Nanobody mutations against a bacterial cofactor biosynthesis protein

The target is a bacterial dinitrogenase iron-molybdenum cofactor biosynthesis domain-containing protein: MAQQKIAFVTDDGSTISAHFGRAMYYEICTLDGPTVVSRERVPKAGHHSQGQHGHAEEHHHGHGHDHGSMISPISDCAVLVARGMGMGAHNALRAMGITPILADDQTIDAALEKYLAGSLATNERRLHDHGPGHNHRN

The starting nanobody, numbered sequentially along its chain, is: EVQLQASGGGLVQPGGSLRLSCAASGITFSTYINSWYRQAPGKQREVVATIFRSGGTQYQDSVEGRFTISRDMAKNTVYLQMNSLKPEDTAVYFCNAASLSNVSDQYWGQGTQVTVSS

Folding the sequences together gives this model.
């Protein structure tokens, strides 16, 4: 019986972050067919960055080079959902075999239902050339 | 107390039809995803059809085009219309209601037997 895992970036366990790199947590959902059999909130390493960065380093950061440690907690997930992401993070996820989806939905539940129904699609306008906060558009 | 009451099974010849019903009390289906599962002897339980809160539906490949899941919110009831039945559809059928946000908020009906045999 194969179960799939799908992760969402979030600060509150309910809404999907618009900023993969700044988000504080992953919400990892384990799926069995159309049902969610567990949900687990896991701290996201490297949430320092621009986001959480210290700075004092507290609000700088970059860690483009640090995507591996940021992504390792979801290495067994098939999919990562965010509402915004930089190209570097997107490339790093794909290199680890994780499919990034850039959703328009604000809540985890709305996006998760679309995923289960096979209708969750990426809005490519949410992929940024140089990472969150580097603006070519919103 | 939440209860899901499944009914409508029976013995039918190949090519026949049955309609399963699953009525709920103690919850309102509108906030749940509803599915029908089946389990044949010696096999794992498998999902057959799902209806999402949006009304969208999804089917196991072996039943698509023959089975239709639907629900009536006024009656708090989910249905499975099964047409063109085959011996391979013989199983106990279970209805399910599950919450996306609260994993412990999931309910199963008792099974109803469907037997397709000449």
């Amino acid at each position: 019986m194969a179960q799939q895992k799908i992760a969402f970036v979030t600060d509150d366990g309910s809404t999907i972050s618009a900023h993969f790199g700044r988000a504080m947590y992953y919400e990892i959902c384990t799926l069995d067919g159309p049902t969610v059999v567990s949900r687990e909130r896991v701290p996201k390493a490297g949430h320092h960055s621009q986001g959480q960065h210290g700075h004092a380093e507290e609000h700088h950061h970059g860690h483009g080079h640090d995507h591996g440690s940021m992504i390792s907690p979801i290495s067994d997930c098939a999919v990562l959902v965010a509402r915004g992401m930089g190209m570097g993070a997107h490339n790093a996820l794909r290199a680890m075999g994780i499919t990034p989806i850039l959703a328009d939905d604000q809540t985890i539940d709305a996006a998760l239902e679309k995923y289960l129904a096979g209708s969750l699609a990426t809005n490519e306008r949410r992929l940024h050339d140089h990472g969150p906060g580097h603006n070519h558009r919103n | 107390e939440v209860q899901l009451q499944a009914s409508g099974g029976g013995l039918v010849q190949p090519g026949g039809s049955l309609r399963l019903s699953c009525a709920a009390s103690g919850i309102t289906f509108s906030t749940y995803i509803n599915s029908w599962y089946r389990q044949a002897p010696g096999k794992q339980r498998e999902v057959v059809a799902t209806i999402f809160r949006s009304g969208g539906t999804q089917y196991q490949d072996s039943v698509e085009g023959r089975f239709t899941i639907s629900r009536d919110m006024a009656k708090n009831t989910v249905y499975l219309q099964m047409n063109s039945l085959k011996p391979e559809d013989t199983a106990v059928y279970f209805c399910n209601a599950a919450s996306l946000s609260n994993v412990s908020d999931q309910y199963w009906g008792q099974g109803t037997q469907v037997t397709v045999s000449s």

All structures and binding effects described here are computed predictions, not laboratory measurements.

In the starting binder, our first baseline, F52 in CDR2 rests against target E113, L116 and A117, and A98 in CDR3 meets target T35. Would F52->L with A98->D hurt binding? Yes, it is predicted to hurt badly. No reliable bound arrangement emerges. Losing the aromatic ring or burying a charge could be responsible.

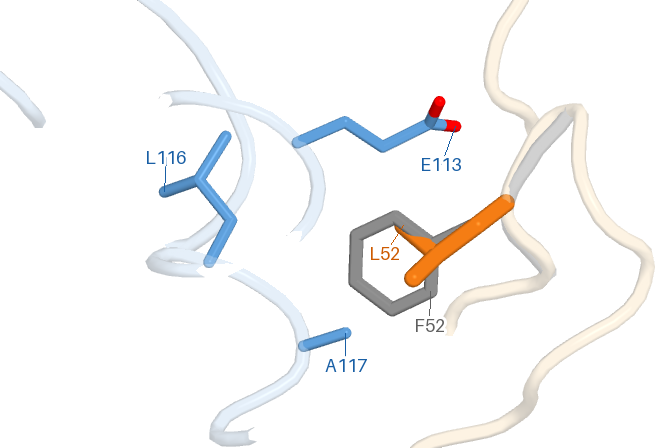
F52->L overlaid on the baseline pose near target E113, L116 and A117, with the old side chain gray, the new orange and target residues blue. The close-ups each come from a single predicted structure, whose polar contacts are dashed; the description keeps to bonds found in a majority of the models.

Binder A98 contacts target T35, which Q106, also in CDR3, only grazes. Should the variant with A98->Q and Q106->L bind worse than the baseline? No, it is expected to bind better, and becomes the baseline. Q98 hydrogen-bonds to the target backbone at P34 and V36, and both new side chains lie against T35. Framework Y37 and R45 gain a hydrogen bond and a salt bridge, respectively, to target D32. Glutamine's longer reach plausibly helps, though neither mutation is tested alone.

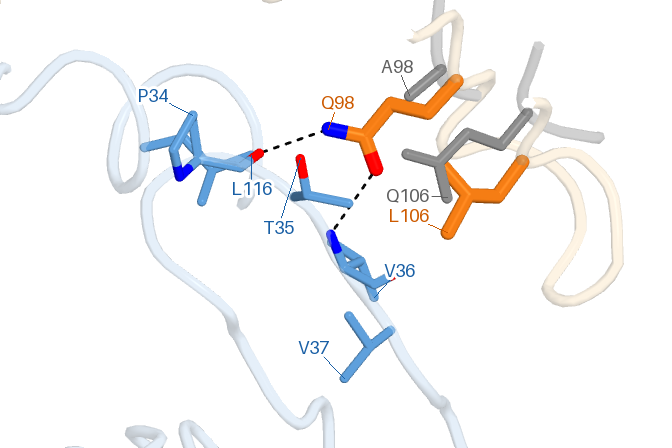
A98->Q and Q106->L with target P34, T35 and V36.

Binder I33 in CDR1 touches target E113, R53 in CDR2 forms a salt bridge with it, and L106 meets target T35. What would you expect from I33->V, R53->T and L106->N? Weaker predicted binding. T53 hydrogen-bonds to E113, but V33 and N106 keep only marginal contact, and the bonds to target D32 disappear. Reduced nonpolar contact may contribute.

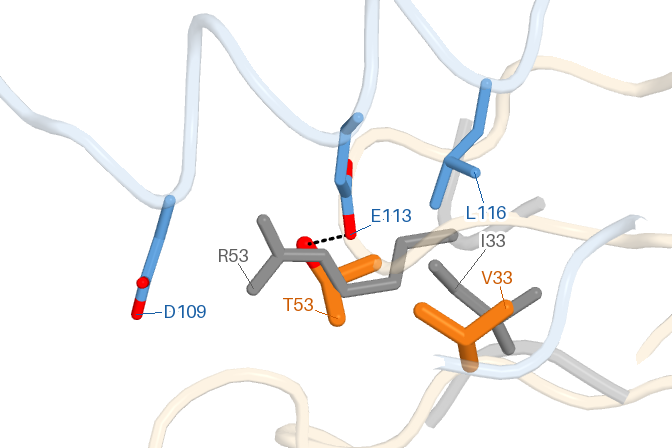
R53->T and I33->V with target D109, E113 and L116.

Consider T50->I in CDR2 and S101->Y in CDR3, where T50 sits against target P34 and the S101 backbone hydrogen-bonds to target D109. Does the pair raise, lower or preserve binding? It sharply lowers predicted binding. I50 still meets P34, Y101 leans on D109 without the hydrogen bond, and binder Q58 loses its bond to target L116. The added bulk may shift the fit.

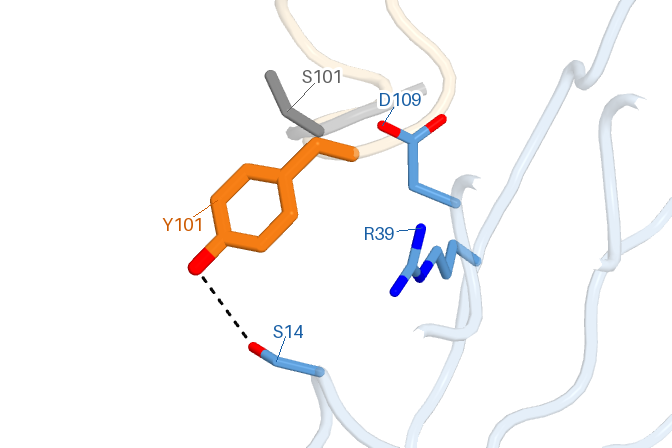
S101->Y with target S14, R39 and D109.

Binder T31 and N34 in CDR1 make no lasting target contact, while R53 pairs with target E113. Would T31->D, N34->V and R53->T hurt binding? No, they are predicted to help, and all three enter the baseline. T53 keeps the backbone hydrogen bond to E113 and replaces the salt bridge with a side-chain hydrogen bond. Binder V103 gains contact with target V36, while bonds to target D32 and P34 are lost. The salt bridges seem dispensable, but the contacts do not explain the gain.

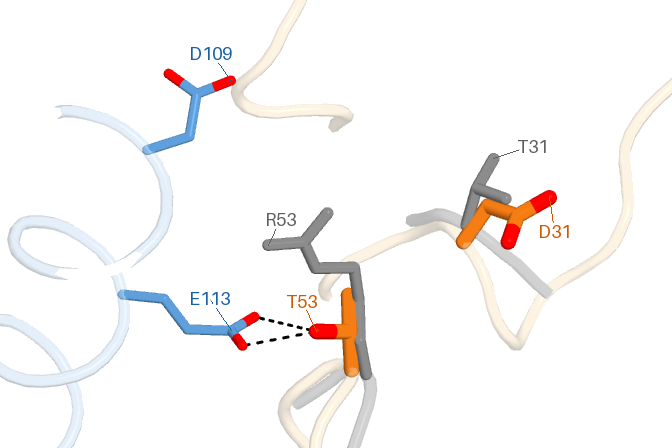
R53->T and T31->D with target D109 and E113.

Binder F52 covers target E113, L116 and A117, and L100 in CDR3 lies along the same helix at D109, L112, E113 and L116. Should the F52->W, L100->M variant bind worse than the baseline? Yes, far worse in the prediction. Both still reach the helix, but binder T50, Q58 and L106 lose contacts, suggesting that the altered shapes unsettle the wider interface.

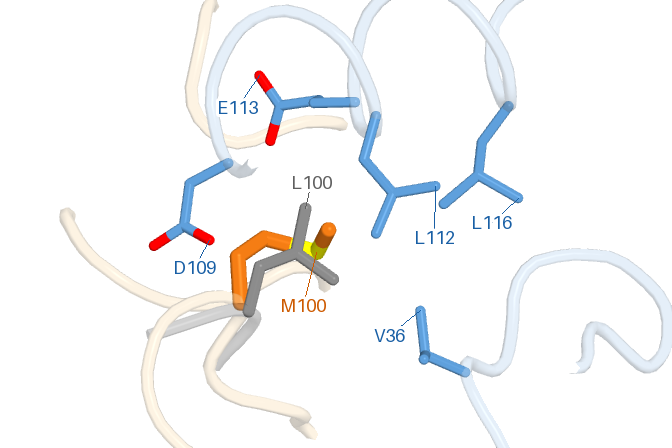
L100->M with target V36, D109, L112 and L116.

Binder S35 in CDR1 brushes target P34, and T50 presses against it. What might S35->D with T50->V do to binding? It is expected to weaken it greatly, and no dependable complex is modelled. A charge beside the nonpolar proline ring may be costly, as may losing the threonine hydroxyl.

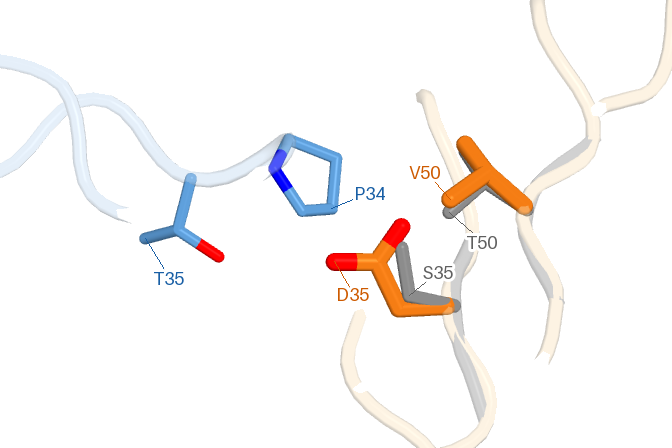
T50->V and S35->D overlaid on the baseline pose near target P34 and T35.

Consider S54->K in CDR2 with L106->I, where S54 skims target E113 and L106 contacts target T35. Does binding rise, fall or hold? It is predicted to fall. K54 forms no salt bridge with E113, and I106 loses steady contact with the target. Isoleucine's branching may suit this position less well.

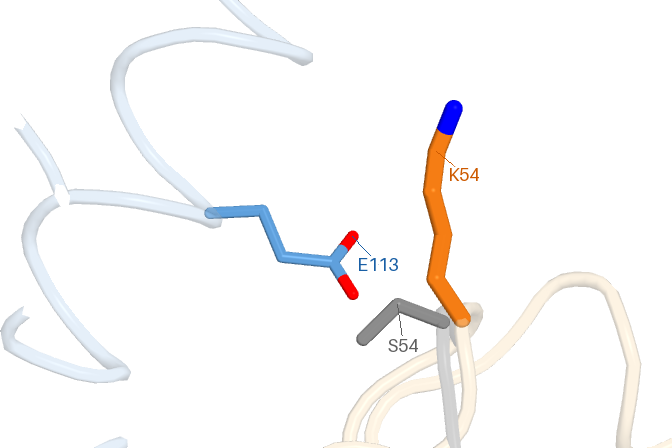
S54->K with target E113.

Binder I33 meets target E113, L106 meets target T35, and D105 in CDR3 has no consistent partner. Would I33->V, D105->E and L106->N hurt binding? Yes, they are predicted to hurt. V33 and N106 hardly reach the target, and E105 adds no contact. I33->V and L106->N have now lost together twice, so their effects remain entangled.

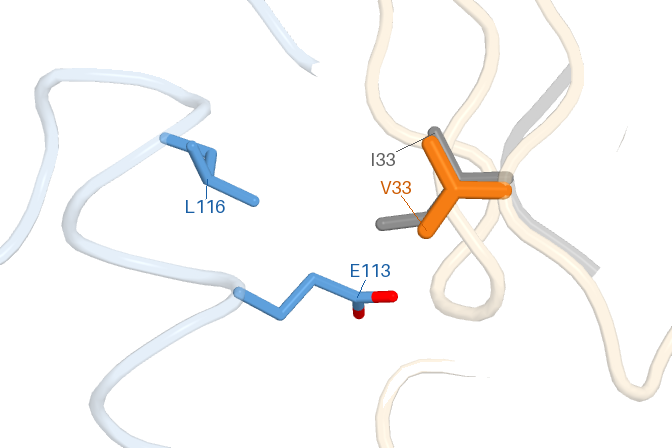
I33->V with target E113 and L116.

Binder I33 touches target E113; in CDR2, G56 has no stable contact and Q58 hydrogen-bonds to the backbone of target L116. Should the I33->V, G56->A, Q58->V variant bind worse than the baseline? No, its modelled binding is better, and it becomes the baseline. V58 trades the hydrogen bond for contact with target A117, and the binder's S101 backbone bonds to target D109, although V33 and L106 touch the target only lightly. A nonpolar match with A117 may help. Since V33 is tolerated here, L106->N becomes the likelier culprit in the earlier losses.

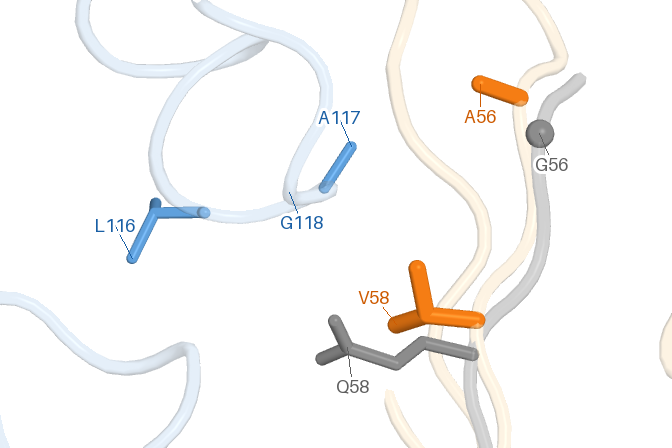
Q58->V and G56->A with target L116, A117 and G118.

Binder T50 contacts target P34, N96 in CDR3 grazes target T35, and L100 nestles against target L112 and E113. What would you expect from T50->I, N96->W and L100->D? Much weaker predicted binding, with no trustworthy placement of the binder. Aspartate near the target's acidic D109 and E113 is a plausible cause, as is crowding by tryptophan.

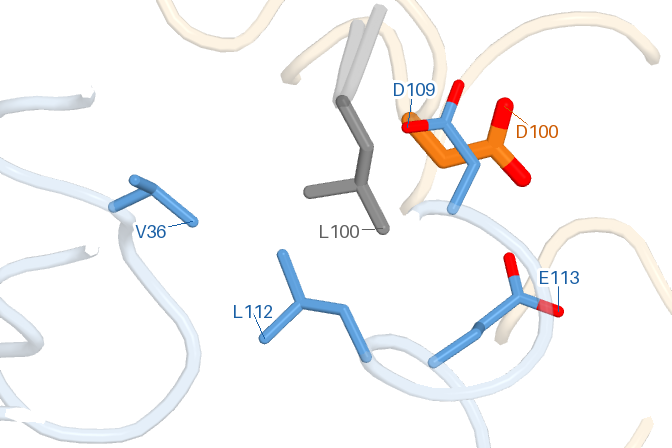
L100->D overlaid on the baseline pose near target V36, D109, L112 and E113.

Consider T50->V and L100->E, again replacing the binder's partners for target P34, L112 and E113. Do they raise, lower or preserve binding? They lower computed binding steeply, leaving no convincing complex. This fits the idea that an acid at position 100 gives up hydrophobic contact and meets repulsion, though T50->V may share the blame.

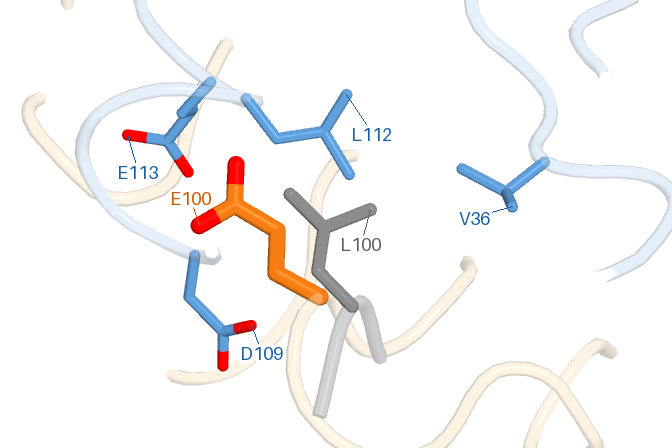
L100->E overlaid on the baseline pose near target V36, D109, L112 and E113.

Binder V33 and L106 lightly touch target E113 and T35, respectively, while T50 rests on target P34. Would V33->F, T50->I and L106->K hurt binding? Yes, the prediction is weaker. Yet K106 contacts T35 and hydrogen-bonds to the backbone of target V36, I50 retains P34, and F33 makes glancing contacts. Binder S101 loses its bond to target D109. The cause is unclear, but every variant replacing T50 has lost ground.

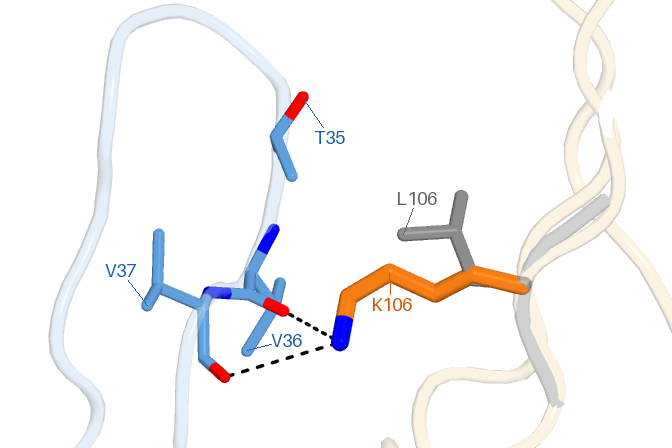
L106->K with target T35, V36 and V37.

Binder S35 brushes target P34, T50 lies against it, and the S101 backbone bonds to target D109. Should the S35->D, T50->I, S101->T variant bind worse than the baseline? Yes, it is expected to bind far worse, and cannot be placed reliably. As before, S35->D accompanies a change at T50, pointing to trouble around P34 and saying little about T101.

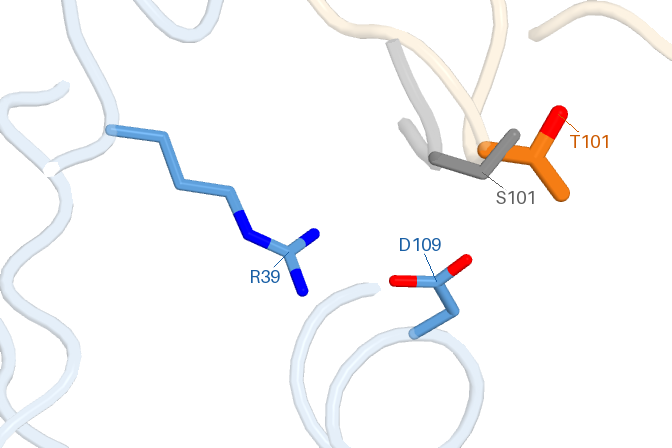
S101->T overlaid on the baseline pose near target R39 and D109.

Binder T53 hydrogen-bonds to target E113, while L100 touches target L112 and E113 and bonds through its backbone to target R39. What would T53->Y and L100->W do to binding, if anything? Probably nothing: predicted binding is about the same, so the baseline stays. W100 keeps those contacts, adds target V36, D109 and L116, and hydrogen-bonds to the backbone of target P34. Y53 retains only its backbone bond to E113. Gains and losses may cancel.

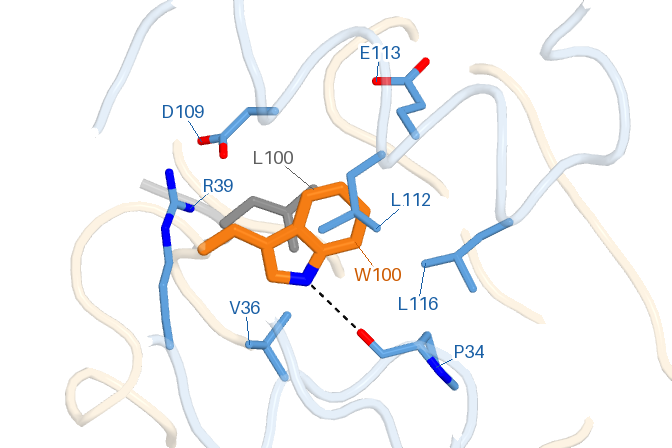
L100->W with target P34, V36, R39, D109, L112, E113 and L116.

Consider Q98->V and V103->I in CDR3, where Q98 hydrogen-bonds to the backbone of target V36 and V103 contacts target V36 and R39. Does binding rise, fall or hold? It is predicted to fall a long way. V98 has no lasting contact, I103 lies along target V36, V37 and S38, and binder T50 leaves target P34. Losing glutamine's hydrogen bond, which a valine side chain cannot make, is a likely contributor.

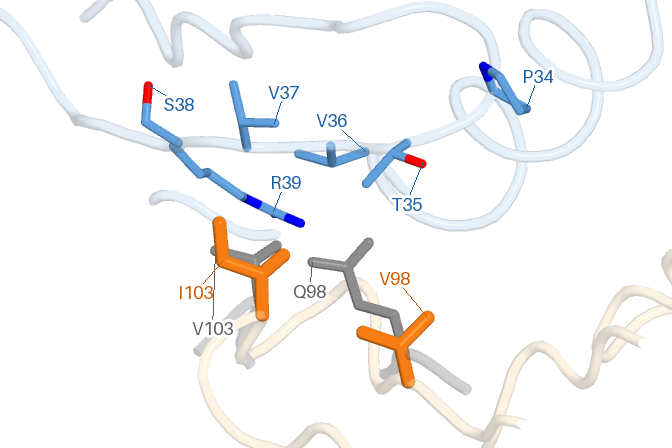
V103->I and Q98->V with target P34 through R39.

The best design carries T31->D, I33->V, N34->V, R53->T, G56->A, Q58->V, A98->Q and Q106->L. It is predicted to bind far better than the start, with a confidently modelled interface. Its sequence is: EVQLQASGGGLVQPGGSLRLSCAASGITFSDYVVSWYRQAPGKQREVVATIFTSGATVYQDSVEGRFTISRDMAKNTVYLQMNSLKPEDTAVYFCNAQSLSNVSDLYWGQGTQVTVSS

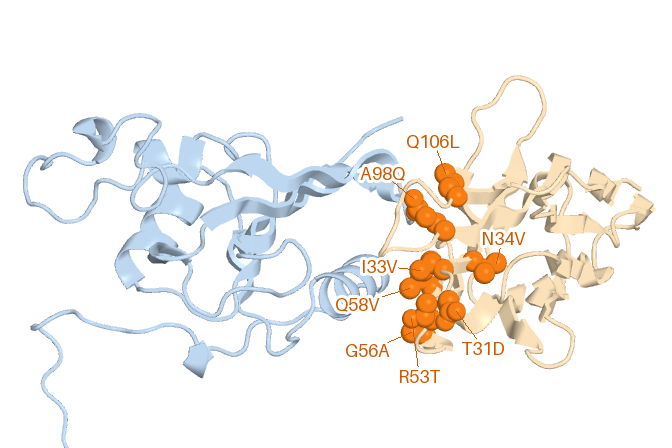
The final complex, with the target pale blue, the binder pale orange and side chains that differ from the start as orange spheres.

Against the target helix from D109 to A117, the predictions favor hydrophobic binder side chains: phenylalanine at 52, valine at 58 and leucine at 100, where tryptophan also appears tolerable. Binder T53 and the S54 backbone hydrogen-bond to target E113 without needing a positive charge, while the backbones of L100 and S101 hold target R39 and D109. Along the target's P34 to R39 stretch, the predictions favor binder Y37, V47 and T50 around the proline, glutamine at 98 reaching the V36 backbone, and nonpolar V103 alongside.

They disfavor variants with acids at binder positions 35, 98 or 100, replacements for T50, F52 or Q98, or asparagine at 106. Because every mutation comes with others, these preferences are inferred from combinations.